# Improving a minibinder against a DUF3168 domain-containing protein

The target is a DUF3168 domain-containing protein from Pseudomonadota.

Target sequence: MTLESKLKALLGPLVGGRAYPDVTPDKPEFPLIVYQGAGGQERWYVEGKRREKRHQRLQVFVWATTRAHASSIADQIGTALCESDFPAVEPYGSPTSLYEEAIKKYGTRQDFGIWHLP

Starting binder sequence: SDKEVAVIFLTTQRSMVEENPDFTADEFMKVSEQFLKNTNLSPSVKKMLKREMGKILKKLEARQ

Predicted structure:
């Protein structure tokens, strides 16, 4: 199972299946989650076995029609990822609140370090 | 709306650039090309998007 497929399986239930890698579909419905990885980080070994585990930095956004709903989903994301069967998950700080005036949507952003088995 | 799609995309990329020093111009161009290929945007939204993407790319190239 790919990292993206596993993330969709973990996050989708929180938002009625509206969890997307990188970009939303046309005419998005809310609430939704967008998650995107950044490459270029040096990979960390677990138990000295480089090929079995990989590290991915992940940026996770929530967009919702109310502040309360966005915050609730953000808390559930942290729980879902940290309680998952990924070898290790590191939240980088607390969720940061966002508001996009141009579209009148409330959001959150939180980054995670995810160790996963390819 | 197509404006919502474009604004969410730009916010996501700007945050990636601002918070992740290892995010590269190549990674940005890859996700941006897929976005433009797969997203049906009006001409005015597409023009704004391409202008803002150019600014992001310039910033990424300057820091490499």
């Amino acid at each position: 199972m790919t990292l993206e497929s596993k993330l969709k399986a973990l996050l989708g239930p929180l938002v009625g299946g509206r969890a997307y890698p990188d970009v939303t579909p046309d005419k998005p419905e809310f609430p939704l989650i967008v998650y995107q990885g950044a490459g270029g980080q040096e990979r960390w070994y677990v138990e000295g076995k480089r090929r079995e585990k990989r590290h991915q930095r992940l940026q996770v956004f929530v967009w919702a029609t109310t502040r309360a709903h966005a915050s609730s989903i953000a808390d559930q994301i942290g729980t879902a990822l940290c309680e998952s069967d990924f070898p290790a998950v590191e939240p980088y700080g607390s969720p940061t609140s966002l508001y996009e005036e141009a579209i009148k949507k409330y959001g959150t952003r939180q980054d995670f370090g995810i160790w996963h088995l390819p | 709306s197509d404006k919502e799609v474009a604004v969410i995309f730009l916010t996501t990329q700007r945050s990636m650039v601002e918070e992740n020093p290892d995010f590269t111009a190549d990674e940005f161009m890859k996700v941006s090309e897929q976005f433009l290929k797969n997203t049906n945007l009006s001409p005015s939204v597409k023009k704004m998007l391409k202008r803002e993407m150019g600014k992001i790319l310039k910033k990424l190239e300057a820091r490499q």

Everything reported here, structures and binding effects alike, was computed by a structural model and never measured, so each effect is likely but unverified.

## 1. E19R and E27Q

The first variant carried E19R on helix 1 and E27Q on helix 2 of the binder. Glu19 lay against the target's Arg109. The side chain of Glu27 touched Gly39 and made a hydrogen bond to its backbone.

Computed binding went up, and both mutations were carried forward. Arg19 still touched Arg109, despite the like charges, and formed a salt bridge with the target's Asp111. Gln27 kept both contacts with Gly39. A positive charge near Asp111 may have helped, though the two mutations were not tested apart.

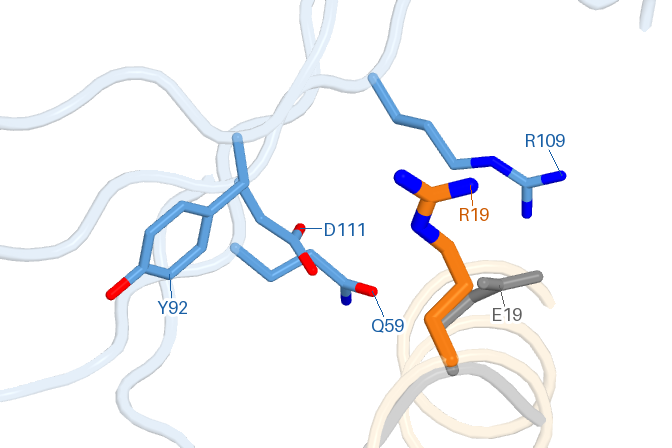
Close-up of E19R, with the old side chain in gray, the new one in orange and the target's Gln59, Tyr92, Arg109 and Asp111 in blue. These views use one predicted model apiece and draw its polar contacts as dashes; the discussion ignores those that don't recur across predictions.

## 2. K3N and R19K

Both mutations were on helix 1. Lys3 touched the target's Ala102, and Arg19 had the contacts with Arg109 and Asp111 just described.

Computed binding stayed about the same, so the best design so far kept Lys3 and Arg19. Asn3 made only slight contact with Ala102 and Ile103. Lys19 still lay against Arg109 but lost the salt bridge with Asp111. Since lysine and arginine are both positive, the charge at position 19 may matter more than the exact contact.

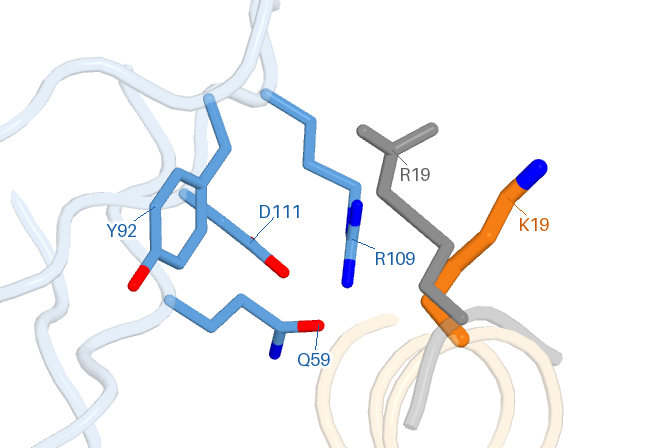
Close-up of R19K near the target's Gln59, Tyr92, Arg109 and Asp111.

## 3. S15N, E18L and N40Q

Ser15, on helix 1, touched the target's Phe61 and hydrogen-bonded to Gln59 and Arg109. Its neighbor Glu18 formed a salt bridge with Arg109. Asn40, in the loop after helix 2, only grazed Asp26.

The variant was predicted to bind about as well as before, and none of its mutations was kept. Asn15 held on to Phe61 and Arg109 but lost the hydrogen bond to Gln59. Leu18 had no lasting contact with the target, while Gln40 gained a backbone hydrogen bond to Asp26. Small gains and losses may have cancelled out.

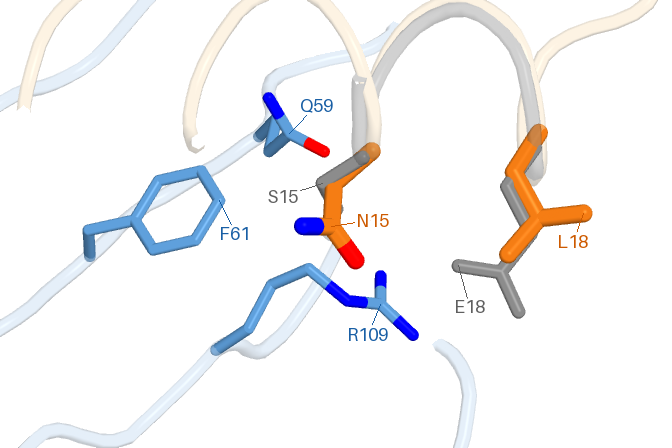
Close-up of S15N and E18L beside the target's Gln59, Phe61 and Arg109.

## 4. E4Q, V7S and N20V

On helix 1, Glu4 touched the target's Phe30 and Ile103 and formed a salt bridge with Lys105, while Val7 rested on Glu100, Ala102 and Ile103. Asn20, in the loop after that helix, touched Ala38 and Arg57 and hydrogen-bonded to Arg57.

These mutations were predicted to weaken binding greatly, and the best design so far stood. Gln4 kept only Ile103, and Ser7 exchanged its nonpolar contacts for a hydrogen bond to Glu100. Val20 kept contact with Arg57 alone. Losing the negative charge opposite Lys105 is a plausible cause, but the three changes cannot be separated.

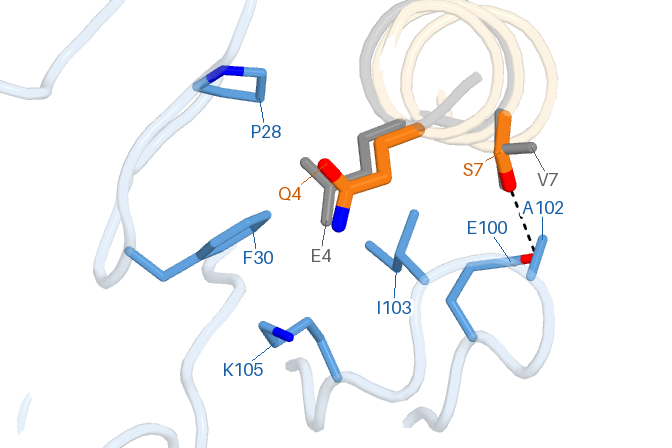
Close-up of E4Q and V7S with the target's Pro28, Phe30, Glu100, Ala102, Ile103 and Lys105.

## 5. S1A and T12A

Ser1, at the start of the chain, brushed the target's Lys27 and Pro28. Thr12, on helix 1, lay against Phe61, and its backbone hydrogen-bonded to Gln59.

Computed binding rose, and the variant became the best design so far. Ala1 still grazed Lys27, and Ala12 kept both of Thr12's contacts. A small, wholly nonpolar side chain may suit the spot beside Phe61 better than one with a hydroxyl, although S1A was changed at the same time.

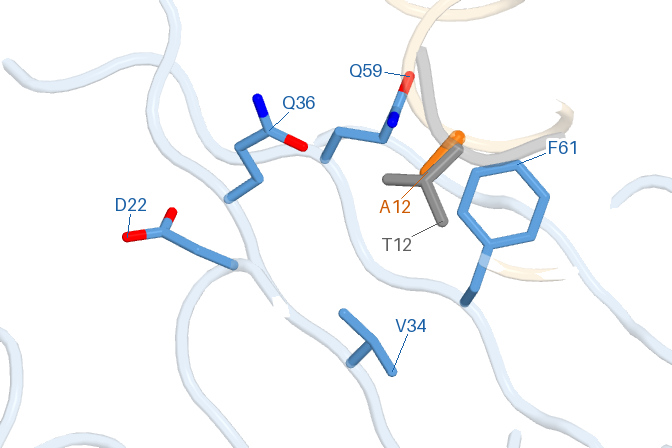
Close-up of T12A with the target's Asp22, Val34, Gln36, Gln59 and Phe61.

## 6. M16F, N20W and D22Y

Met16, on helix 1, touched the target's Gln36, Ala38 and Gln59, with a backbone hydrogen bond to Gln59. Asn20 contacted Ala38 and Arg57, including a hydrogen bond to Arg57. Asp22, in the same loop, touched Gly39.

Computed binding went down by a large margin, and the mutations were dropped. Phe16 also reached Gly37, but the backbone hydrogen bond disappeared. Trp20 still touched Ala38 and Arg57 without the hydrogen bond, and Tyr22 found no stable partner. Three bulky aromatic rings may have been too much for this region, but which one did most harm is unknown.

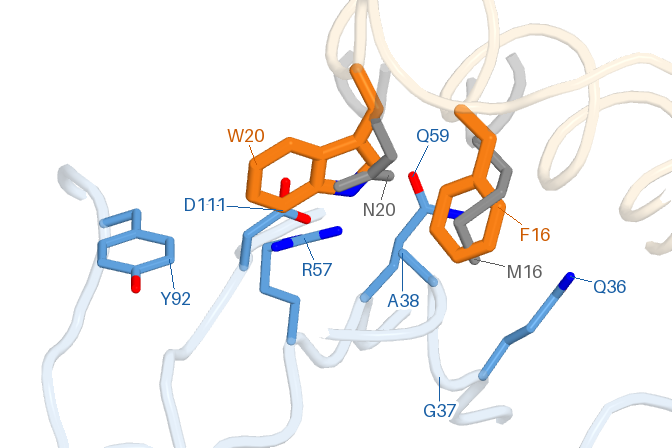
Close-up of M16F and N20W near the target's Gln36, Gly37, Ala38, Arg57, Gln59, Tyr92 and Asp111.

## 7. T11D and R19E

Thr11, on helix 1, touched the target's Phe61 and Trp63 and hydrogen-bonded to Glu100. Arg19 lay against Arg109.

The pair was predicted to weaken binding greatly, and the best design so far was unchanged. The binder settled on the target in a different pose, in which Asp11 only brushed Arg51 and Glu19 had no steady contact. A negative charge at position 11 would be repelled by Glu100, which may have helped to unseat the original pose.

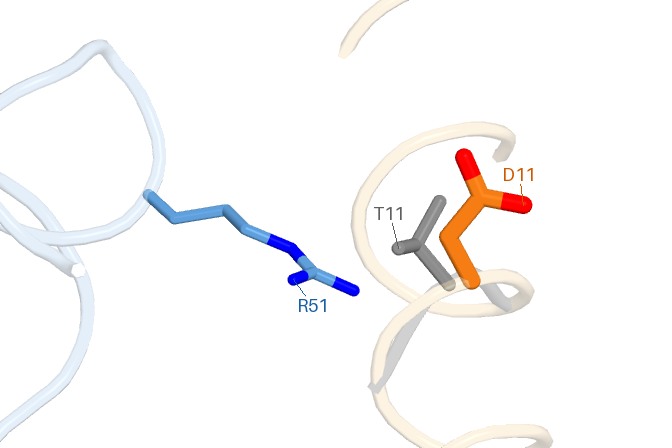
Close-up of T11D near the target's Arg51, with the old binder laid onto the new pose.

## 8. I8M and T11S

Ile8, on helix 1, rested on the target's Phe30, Trp63 and Ile103. Thr11 again had its contacts with Phe61, Trp63 and Glu100.

There was no real change in computed binding, and Ile8 and Thr11 were retained. Met8 lost Ile103 but kept the two aromatic residues. Ser11 lost Phe61 yet held Trp63 and the hydrogen bond to Glu100. Both replacements kept the general character of the originals, one nonpolar and the other a small hydroxyl, which may be why little changed.

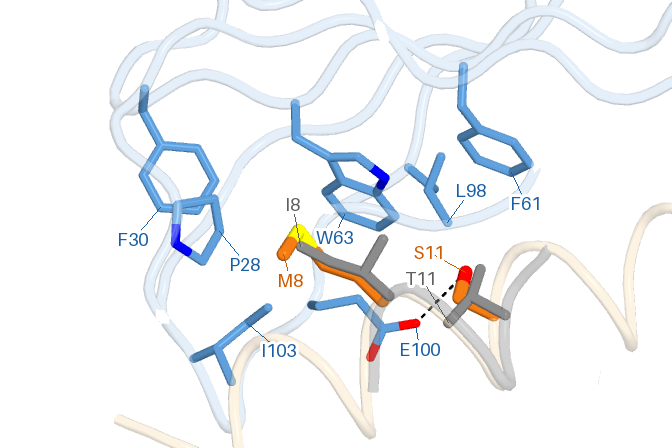
Close-up of I8M and T11S among the target's Pro28, Phe30, Phe61, Trp63, Leu98, Glu100 and Ile103.

## 9. N20A and D22E

Both mutations fell in the loop after helix 1. Asn20 touched the target's Ala38 and Arg57 and hydrogen-bonded to Arg57, while Asp22 touched Gly39.

Computed binding went up, and both were carried forward. Ala20 kept only its contact with Arg57. Glu22 touched Ala38 and Arg57, formed a salt bridge with Arg57 and shared a backbone-to-backbone hydrogen bond with Gly39. The attraction between Glu22 and Arg57 probably outweighed the hydrogen bond lost at position 20.

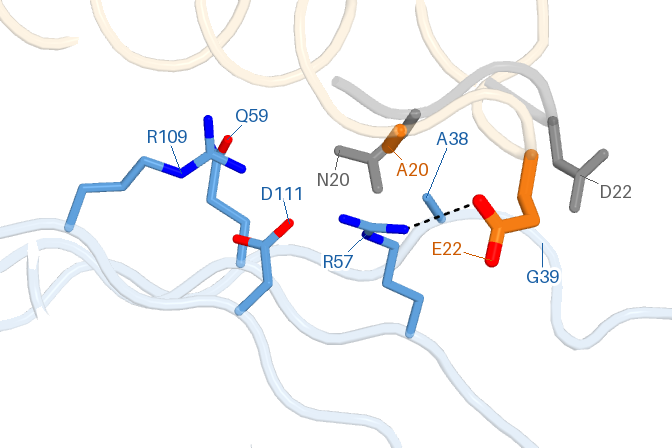
Close-up of N20A and D22E with the target's Ala38, Gly39, Arg57, Gln59, Arg109 and Asp111.

## 10. A12I and R19E

Ala12 lay against the target's Phe61, with its backbone hydrogen-bonded to Gln59. Arg19 touched Arg109 and made a backbone hydrogen bond to Arg57.

This variant was predicted to bind far more weakly, so Ala12 and Arg19 stayed. Ile12 touched Val34 as well as Phe61, but the backbone hydrogen bonds from positions 12 and 16 to Gln59 were both lost. Glu19 gained a salt bridge with Arg109, which did not rescue the variant. The larger side chain at position 12 may have disturbed the fit around Gln59.

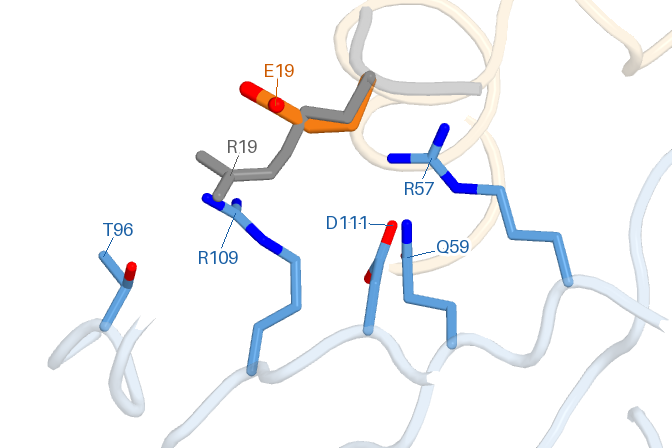
Close-up of R19E near the target's Arg57, Gln59, Thr96, Arg109 and Asp111.

## 11. R19Y, E22K and N40D

Arg19 had the contacts listed in the previous variant. Glu22 touched the target's Ala38, Gly39 and Arg57, with its salt bridge to Arg57. Asn40 made a backbone hydrogen bond to Asp26.

Computed binding went down, and no mutation was kept. Tyr19 still touched Arg109 and kept the backbone bond to Arg57, and Asp40 kept its own bond to Asp26. Lys22, however, merely grazed Gly39. Putting a positive charge near Arg57 is the likeliest fault, though the mutations were tested only together.

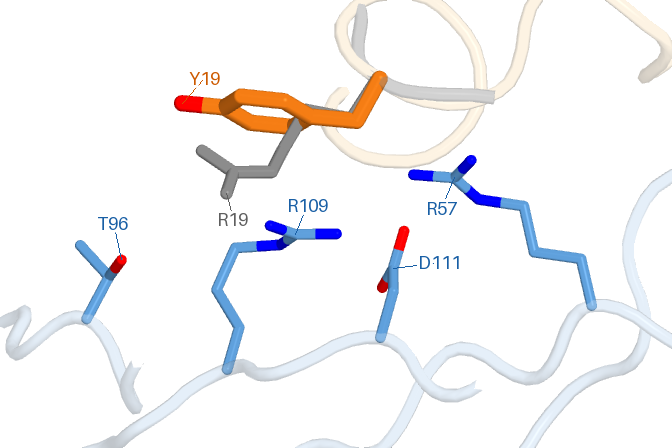
Close-up of R19Y with the target's Arg57, Thr96, Arg109 and Asp111.

## 12. E4H and Q27Y

Glu4 touched the target's Phe30 and Ile103 and formed a salt bridge with Lys105. Gln27 touched Ala38, and its side chain hydrogen-bonded to the backbone of Gly39.

The two mutations were predicted to weaken binding, and the best design so far held its place. His4 lay against Pro28, Phe30 and Ile103 but had no salt bridge. Tyr27 touched Ala38 and Gly39 without the hydrogen bond. As with E4Q, the missing negative charge near Lys105 may explain part of the loss.

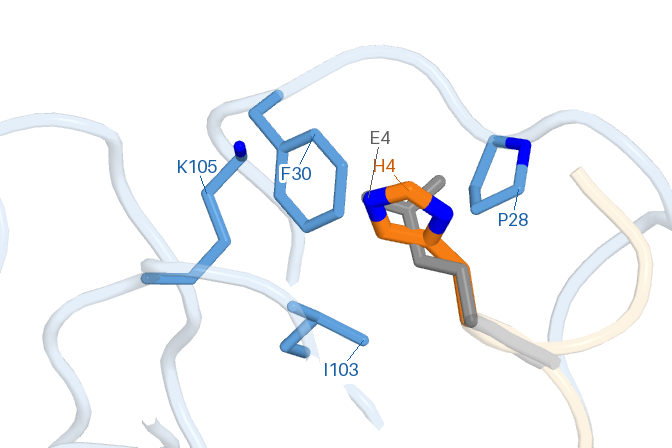
Close-up of E4H with the target's Pro28, Phe30, Ile103 and Lys105.

## 13. A1S, E33D and F35L

A1S restored the original first residue, where Ala1 had only grazed the target's Lys27. On helix 2, Glu33 had no steady contact, and Phe35 lay against Val23.

Computed binding went up, and all three mutations were carried forward. Ser1 brushed Lys27 and Pro28, Asp33 still touched nothing steadily, and Leu35 stayed on Val23. Elsewhere, Thr11 regained its hydrogen bond to Glu100. The contacts at the mutated positions hardly changed, so they do not explain the gain.

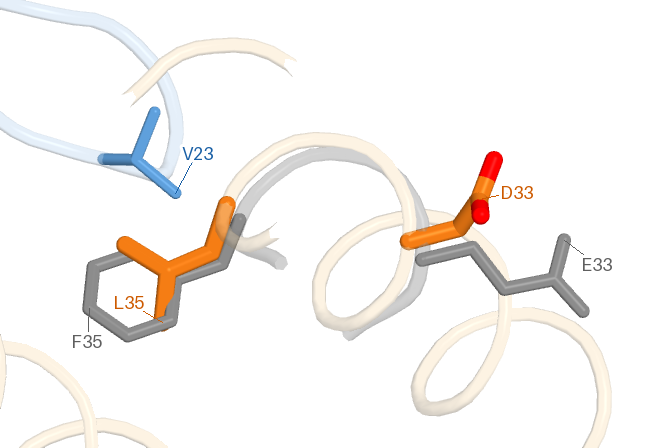
Close-up of F35L and E33D near the target's Val23.

## 14. F9W, A20P and V31Y

Phe9, on helix 1, lay against the target's Val23. Ala20 touched Arg57, and Val31, on helix 2, touched Asp22.

Computed binding fell sharply, and the mutations were discarded. Trp9 had only slight contact with Asp22 and Val23, Pro20 with Arg57, and Tyr31 with Gln36. The backbone hydrogen bonds of Met16 to Gln59 and Arg19 to Arg57 were lost too. Proline's rigidity may have disturbed the loop, but the two larger aromatic residues are equally open to suspicion.

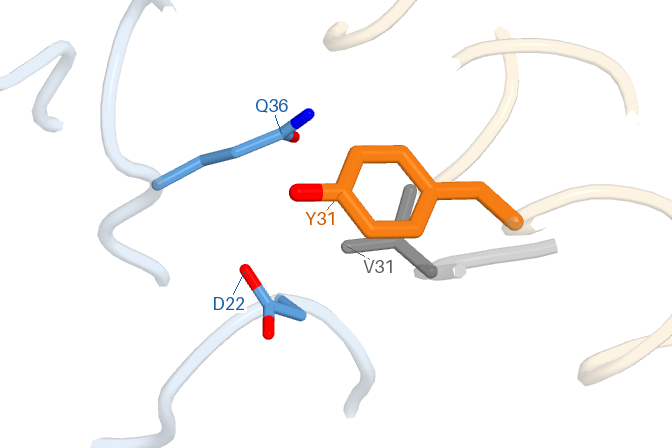
Close-up of V31Y near the target's Asp22 and Gln36.

## 15. M16K and E22D

Met16 touched the target's Gln36, Gly37, Ala38 and Gln59 and made its backbone hydrogen bond to Gln59. Glu22 had its salt bridge with Arg57 and its contacts with Ala38 and Gly39.

The variant was predicted to bind less well, and Met16 and Glu22 were kept. Lys16 touched only Gln36 and lost the backbone bond. Asp22 grazed Ala38 and Gly39 without a salt bridge. Aspartate has glutamate's charge on a shorter side chain, so it may not have reached Arg57.

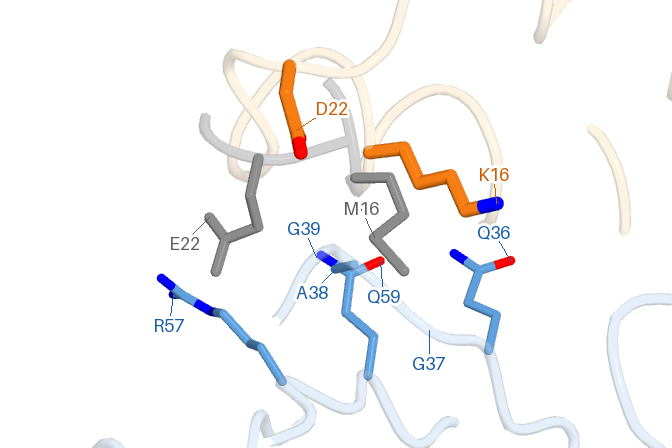
Close-up of M16K and E22D with the target's Gln36, Gly37, Ala38, Gly39, Arg57 and Gln59.

## 16. A12L and S15D

Ala12 lay against the target's Phe61, with its backbone bonded to Gln59. Ser15 touched Phe61 and hydrogen-bonded to Gln59.

Computed binding went down, and neither mutation was adopted. Leu12 reached Val34, Gln36 and Phe61 but lost the backbone bond to Gln59, as Ile12 had. Asp15 kept its bond to Gln59 and gained a salt bridge with Arg109, but sat close to the like charge of Asp111. Excess size at position 12 is again a reasonable suspect.

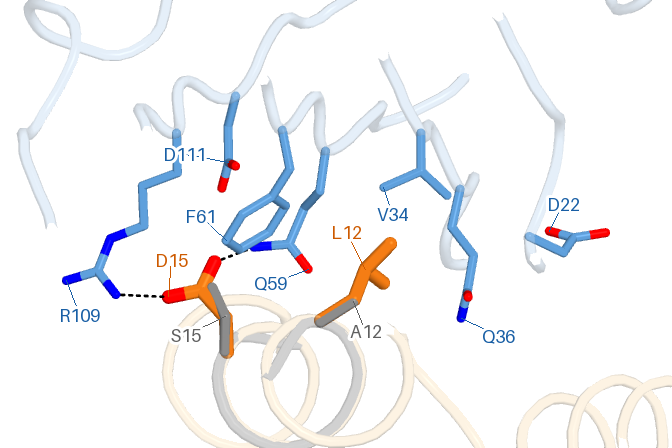
Close-up of S15D and A12L with the target's Asp22, Val34, Gln36, Gln59, Phe61, Arg109 and Asp111.

## The best design overall

The best design was the one reached with A1S, E33D and F35L. Its computed binding was far stronger than that of the starting design, from which it differed by E19R, E27Q, T12A, N20A, D22E, E33D and F35L.

Final binder sequence: SDKEVAVIFLTAQRSMVERAPEFTADQFMKVSDQLLKNTNLSPSVKKMLKREMGKILKKLEARQ

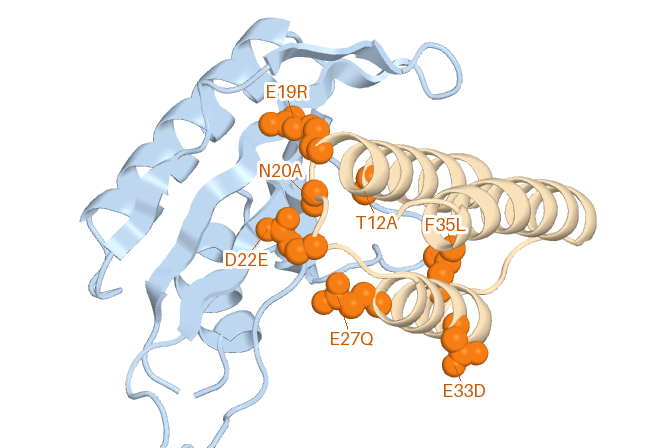
The whole final complex, with the target in pale blue, the binder in pale orange and the side chains that differ from the start as orange spheres.

## What this target wants from a binder

The predictions favor a helix 1 that is nonpolar where it meets the target's Phe30, Phe61, Trp63 and Ile103, with charges placed at its edges. Position 8 needs a nonpolar side chain, and isoleucine and methionine served about equally. Position 11 suits a small hydroxyl residue near Glu100; aspartate is best avoided. Position 12 appears to want alanine, since both larger replacements lost the backbone bond to Gln59 and scored worse in company with other changes. Methionine is favored at position 16, where phenylalanine and lysine both lost that same bond.

Charge matters around the rim. Glutamate at position 4 pairs with Lys105, and both variants without it were predicted to be weaker. Glutamate at position 22 pairs with Arg57, whereas lysine, tyrosine and the shorter aspartate did not. Position 19 favors a positive side chain, arginine or lysine, even with Arg109 nearby. Alanine is the safest choice at position 20, where valine, tryptophan and proline all appeared in much weaker variants. On helix 2, glutamine at position 27 can bond to the backbone of Gly39, and leucine at position 35 can cover Val23.

Most of these mutations were tested in groups, so the lessons resting on a single variant, or on changes made together, are the least certain.